The target is a DUF2249 domain-containing protein from an unclassified Methanimicrococcus.

Target sequence: MTEQKIFVELDQNGIKSNFEIDLSKLKTAGDILKELKINEETALLFFKEKPIPFDEKMEKIIEETGIENIHDGDFRILKVIFDE

Starting nanobody, numbered sequentially rather than by an antibody scheme: EVQLVESGGGLVQPGGSLRLSCAASGRTISDYDMAWFRQAPGQEREFVAGILGGSSALLYADSVRGRFTNSRDNSKNTLYLQMNSLRAEDTAVYYCAAEHGDGPYILEDPDAYSYWGQGTLVTVSS

This is the structural model for those sequences.
Amino acid sequence: MTEQKIFVELDQNGIKSNFEIDLSKLKTAGDILKELKINEETALLFFKEKPIPFDEKMEKIIEETGIENIHDGDFRILKVIFDE
Amino acid sequence: EVQLVESGGGLVQPGGSLRLSCAASGRTISDYDMAWFRQAPGQEREFVAGILGGSSALLYADSVRGRFTNSRDNSKNTLYLQMNSLRAEDTAVYYCAAEHGDGPYILEDPDAYSYWGQGTLVTVSS
């Protein structure tokens, strides 16, 4: 079985890090935050510049878009600080 | 307390490959954020690759993406860096670093890590 990765940009106060995450670990979009150890209450998740809900199925995103059309930076997390 | 020992460095020709190992002891590293850094003569320490504790999420410096693969083998308590398509600019002492991942911090920042190995020298030269 071929291993597939997605690339996720994490933006923390303007500091950007590009992570690779094993697609097999992700059932919902919210699992991206879980893999990056980010509290859902502190962050927003975007796909191709549009916000996506955390319960959105990853399988649906991949099937509707096509894995070959998903590029670095398409998944982006903006960490927002609410408890400071 | 975590102790880290790097190995696998050596002399290699451009285009060659090496596999670095970072053997950990004292604690199981599965929950630790871990990273490889490198330092060439006269340069600051540079982030190479990282892996989040409790996760398979990987982070690479742009200069090594596509050429290096970072992986963790929890059964051997060891972090690996597979380095392919090596170039002269990859010549450096490579360091393994670790920190217990209890909160948000920047994996690319060497100040985020409390535990460091002694380093292993990689020389890429014809």

Every structure and binding change here is a computational prediction, not an observation.

## Mutant 1: D33S, L58Y

The binder's D33, in CDR1, forms a salt bridge with target K37, while L58, in CDR2, pairs backbone to backbone with target E20. The D33S/L58Y variant is predicted to bind less tightly than the starting design. It finds no reliable pose, so I can't separate the lost charge from the added bulk.

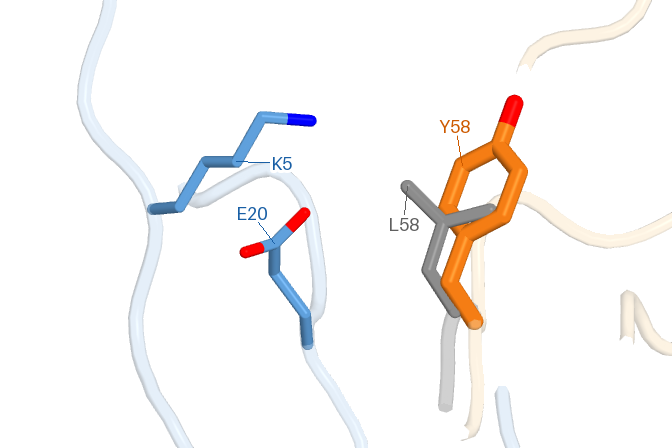
L58Y near target K5 and E20, with the old side chain gray, the new one orange and target residues blue. Here and below, any dashes link polar atoms that lie close in one sampled model; the text follows the consensus of the predictions, so the two can differ.

## Mutant 2: S55Y, L107K

S55, in CDR2, hydrogen-bonds to target E35, including its backbone; L107, in CDR3, grazes target F19. Honestly, this mutant looks like a big step backward in the model. No convincing complex emerges. Tyrosine probably can't reproduce serine's short-range bonding, and lysine may be unwelcome beside an aromatic ring.

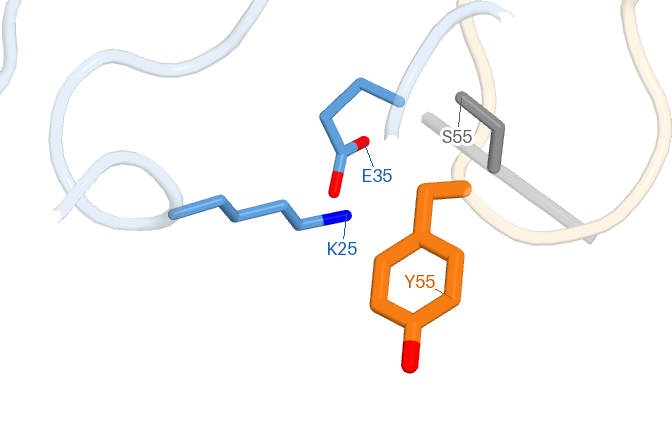
S55Y with target K25 and E35.

## Mutant 3: S56H, L59Y

In CDR2, S56 brushes target E20, D22, K25 and E35, and L59 lies against the target strand at S17, N18 and F19. Modeled together, S56H and L59Y appear to impair binding. The pose is uncertain, though either ring could plausibly crowd the loop.

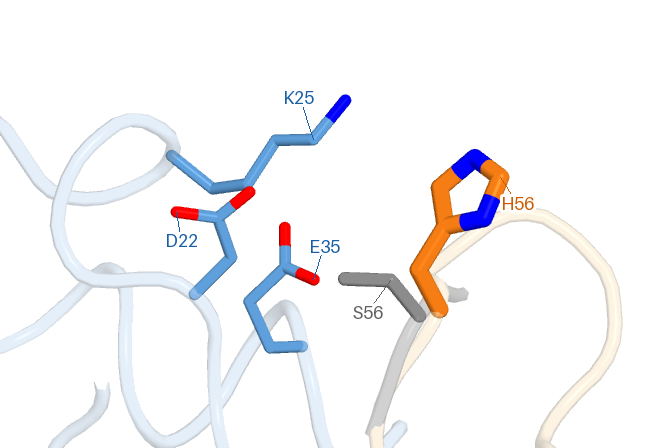
S56H with target D22, K25 and E35.

## Mutant 4: L52V, I106M

L52, in CDR2, packs against target F19, L36 and K37; I106, in CDR3, rests on target I15. The prediction flags little change in affinity, and neither mutation is kept. The shorter valine loses L36, methionine finds no steady partner, and D33's salt bridge goes. Binder P104 picks up target L10, F19 and L36, which may compensate.

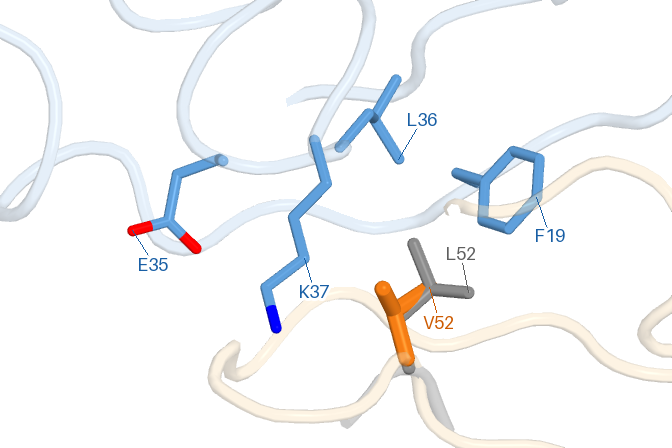
L52V with target F19, E35, L36 and K37.

## Mutant 5: S56E, L59Q

These replace the lightly engaged S56 and the leucine covering target S17 to F19. After S56E and L59Q, the binder is expected to bind more loosely. E56 gains a salt bridge to target K25, but Q59 holds only F19. I suspect an exposed ion pair doesn't repay the lost hydrophobic packing.

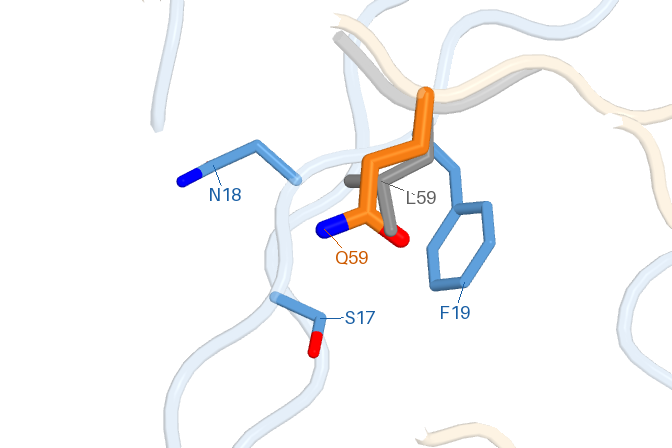
L59Q with target S17, N18 and F19.

## Mutant 6: S55T, L58T

S55 hydrogen-bonds to target E35, and L58 holds target E20 through the backbone. Modeling two threonines here suggests essentially unchanged binding, so the starting design remains the running best. Both backbone contacts survive, and T55 adds packing on E35. Binder L59 slips off target S17 and N18, perhaps cancelling any gain.

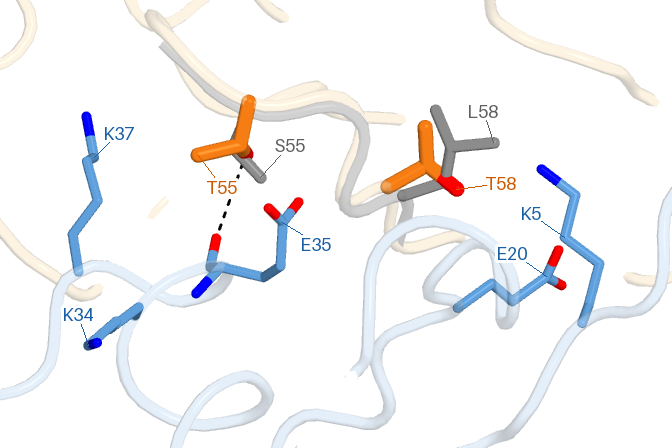
L58T and S55T with target K5, E20, K34, E35 and K37.

## Mutant 7: G53T, S56G

G53, in CDR2, makes a backbone hydrogen bond to target K37, while S56 only skims the surface near target E35. This variant is predicted to bind far less tightly than the running best, and has no trustworthy pose. The loop may need glycine's geometry at 53, or become too floppy with one at 56.

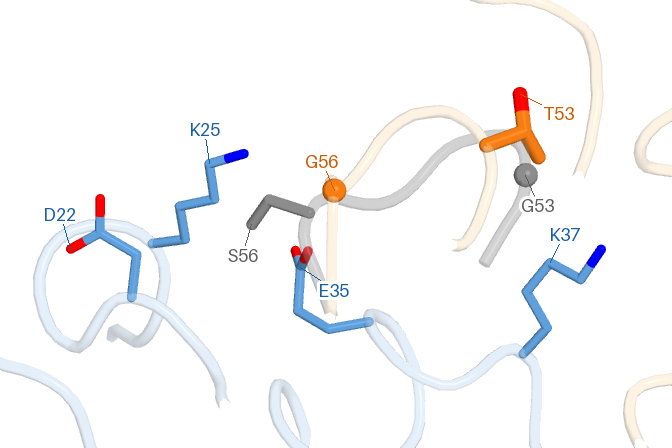
S56G and G53T with target D22, K25, E35 and K37.

## Mutant 8: L58A, D109R

L58 meets target E20 through main-chain atoms, and D109, in CDR3, has no stable contact. In the model, this looks like an improvement, and it becomes the running best. A58 keeps the backbone bond, binder S56 settles on target D22, and P104 reaches target L10. Trimming the leucine may let CDR2 seat better. R109 makes no steady contact, but its charge could suit this acidic target.

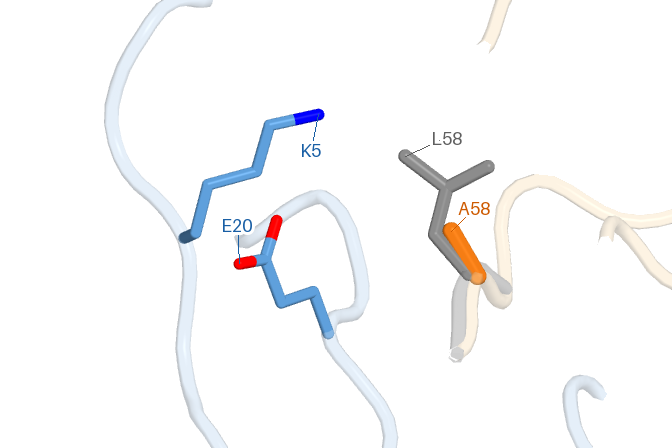
L58A with target K5 and E20.

## Mutant 9: S55T, I106L

S55 bonds to target E35, and I106 sits on target I15. Modeled on the new background, S55T and I106L appear to enhance binding, and both are carried forward. T55 keeps the bond to E35's backbone and packs on E35 and K37. L106 leaves I15 and framework Y60 leaves E20, while binder Y105 gains target L10. Threonine's extra methyl may help, though it brought no net gain alongside L58T.

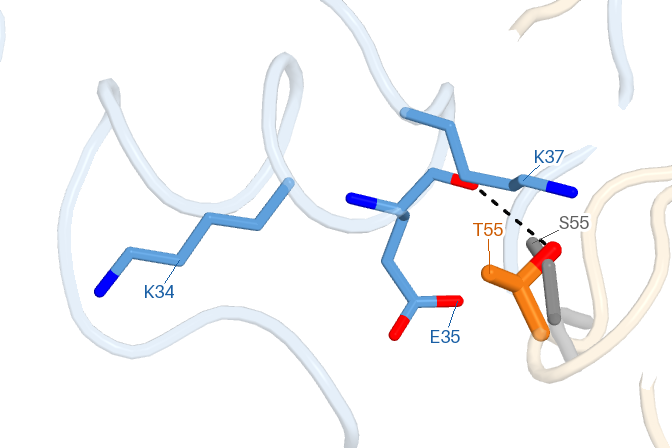
S55T with target K34, E35 and K37.

## Mutant 10: T55N, E108M

T55 nestles against target E35 and K37, and E108, in CDR3, now only grazes target S17. The prediction here flags a loss of affinity. N55 keeps the bond to E35's backbone but loses K37, and neighboring S56 loses hydrogen bonds it had been making to E35. M108 stays marginal, and binder G101 gains a backbone bond to K37. Asparagine may unsettle the CDR2 turn.

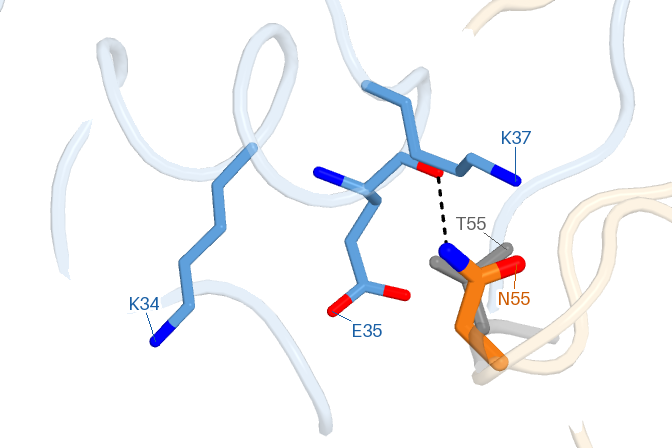
T55N with target K34, E35 and K37.

## Mutant 11: D33A, P104E

D33 pairs with target K37, and P104, in CDR3, sits among target L10, F19, L36 and I38. After these mutations, the binder is expected to bind much more loosely. Neither new residue holds a contact, and S56 lets go of target E35. Mutant 4 lost the salt bridge at no net cost, so I mainly suspect the carboxylate aimed at a hydrophobic patch.

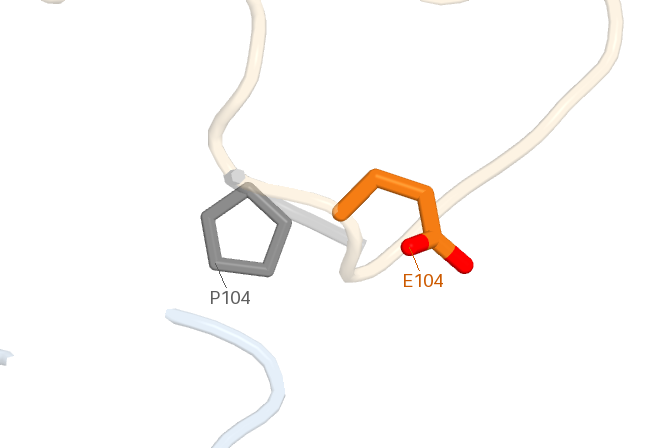
P104E, with the old binder laid onto the new pose and no target residue near enough to draw.

## Mutant 12: T55L, L107Y

T55 hydrogen-bonds to the backbone of target E35, and L107 lightly touches target F19. The calculation suggests much poorer binding, with no dependable pose. Leucine can't make threonine's side-chain hydrogen bond, and tyrosine may crowd F19. As in mutant 2, the two positions can't be disentangled.

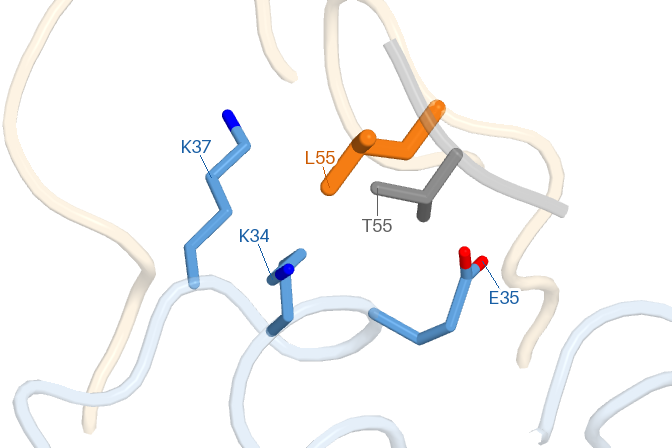
T55L with target K34, E35 and K37.

## Mutant 13: A57S, Y105T

A57, in CDR2, is in glancing contact with target F19, E20, I21, E35 and L36; Y105, in CDR3, packs on target L10, Q12 and K79. This variant is predicted to bind far less tightly than the running best. The model can't place it with confidence. Threonine probably can't cover the tyrosine's footprint, and a hydroxyl at 57 may suit its partly greasy surroundings poorly.

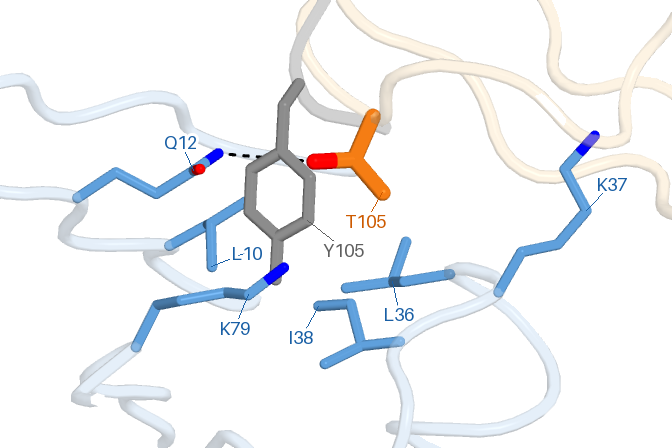
Y105T with target L10, Q12, L36, K37, I38 and K79.

## Mutant 14: G103D, Y105D

G103, in CDR3, skims target L36 and K37, while Y105 spans target L10, Q12 and K79. The modeled mutant looks like a step backward. D103 just reaches K79, and D105 keeps Q12 and forms a salt bridge with K79, but gives up L10. Binder G101 and E108 gain hydrogen bonds to target K37 and S17. Again, polar gains seem not to replace hydrophobic packing.

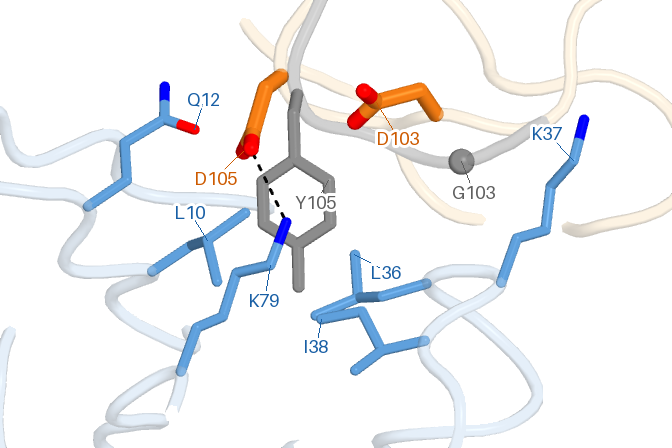
Y105D and G103D with target L10, Q12, L36, K37, I38 and K79.

## Mutant 15: D102E, E108K

In CDR3, D102 sits at the fringe of target K37, and E108 at the fringe of target S17. Modeled together, D102E and E108K appear to strengthen binding, giving a new running best. E102 remains peripheral, while K108 hydrogen-bonds to S17. Glutamate made such a bond in the starting design, so the charge reversal may also matter against an acidic target.

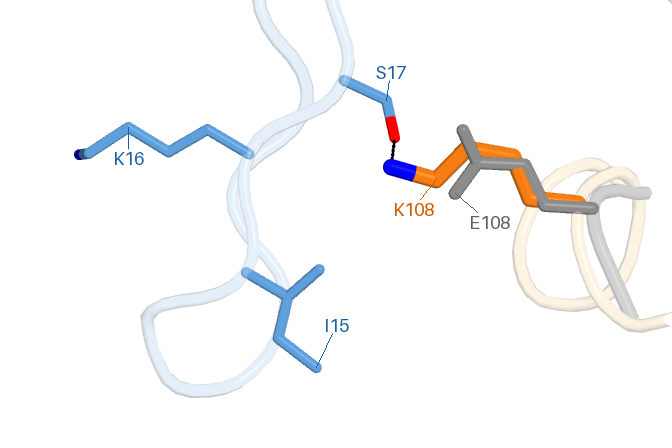
E108K with target I15, K16 and S17.

## Mutant 16: T55V, P104L

T55 bonds to the backbone of target E35, and P104 covers target L10, F19, L36 and I38. The prediction flags a large affinity loss. V55 retains the packing but lacks the hydroxyl and its bond. L104 touches the same residues as proline, yet binder L52 and L107 lose F19, and K108 loses S17. Proline's compact, rigid ring may be what keeps its neighbors seated.

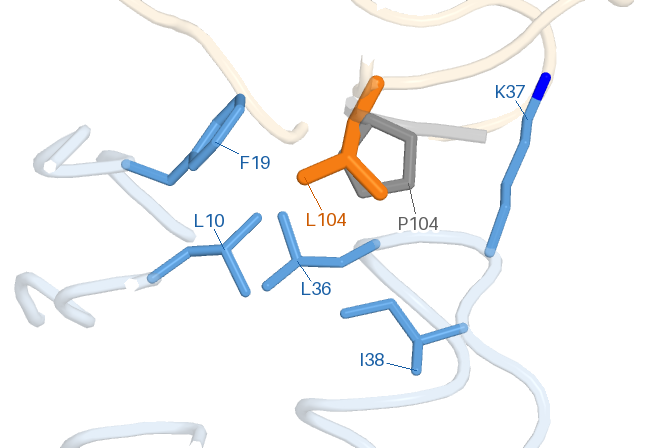
P104L with target L10, F19, L36, K37 and I38.

## Mutant 17: P104W, Y105S

P104 occupies the hydrophobic patch, and Y105 now lies across target L10, Q12, I38 and K79. After these mutations, the binder is expected to bind far more loosely. W104 trades L36 for Q12, and S105 holds nothing. Binder L52 and L107 again lose F19, and L59 loses N18. Tryptophan may prop the interface open, with the missing tyrosine adding to the cost.

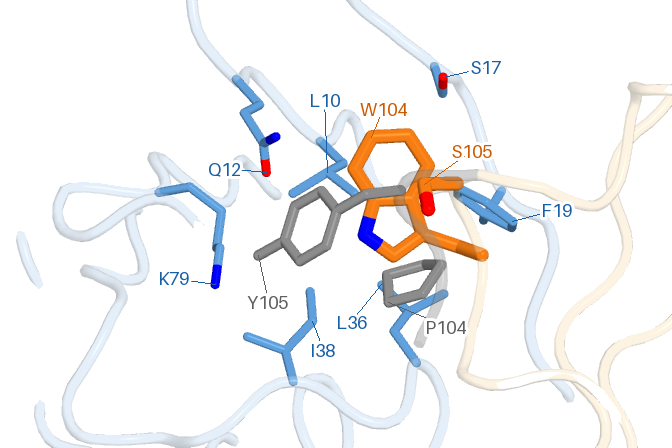
P104W and Y105S with target L10, Q12, S17, F19, L36, I38 and K79.

## Mutant 18: T55Y, A58H

T55 hydrogen-bonds to the backbone of target E35, and A58 pairs with that of target E20. Modeling suggests poorer binding. H58 preserves the pairing, and Y55 packs on target K34, E35 and K37 but forfeits the hydrogen bond. The wider packing seems a poor exchange, though bulk at 58 could also contribute.

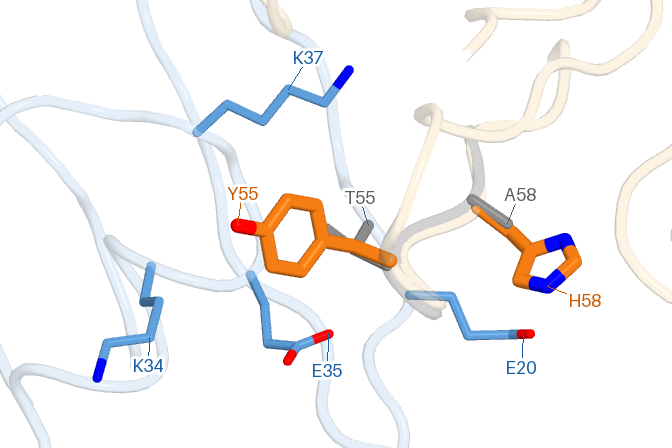
T55Y and A58H with target E20, K34, E35 and K37.

## What this target wants

The best design overall is mutant 15, carrying S55T, L58A, D102E, I106L, E108K and D109R. It is predicted to bind far better than the start, with a moderately confident interface.

Final sequence: EVQLVESGGGLVQPGGSLRLSCAASGRTISDYDMAWFRQAPGQEREFVAGILGGTSAALYADSVRGRFTNSRDNSKNTLYLQMNSLRAEDTAVYYCAAEHGEGPYLLKRPDAYSYWGQGTLVTVSS

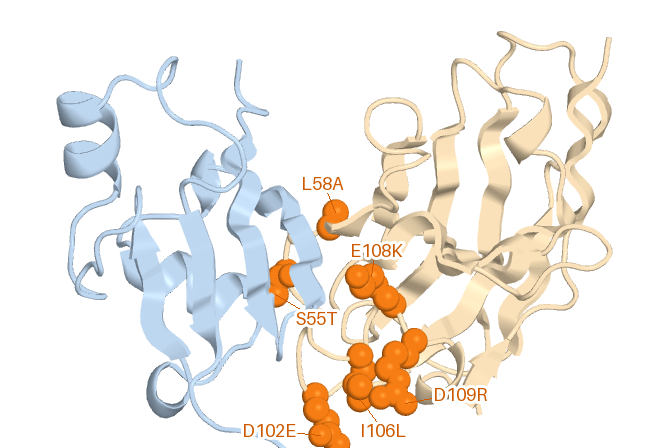
The final complex, target pale blue and binder pale orange, with side chains that differ from the start as orange spheres.

The mutations all came in pairs, so individual preferences are inferences. The predictions favor hydrophobic cover of target L10, F19, L36 and I38, with a compact proline at binder 104, an aromatic tyrosine at 105, and leucines at 59 and 107 around F19. Position 52 accepts leucine or valine.

In CDR2, they favor glycine at 53 bonding to target K37, a small hydroxyl residue at 55 and serine at 56 for target E35, and a small side chain at 58, whose backbone pairs with target E20. At the rim, D33 pairs with target K37 and framework R65 with target D72. Basic residues at 108 and 109 accompany predicted gains, while the contact from 106 to target I15 seems dispensable.

The predictions argue against rings at 55 to 59, losing the hydroxyl at 55, charge or bulk at 104, shrinking 105, and trading hydrophobic packing for a surface salt bridge.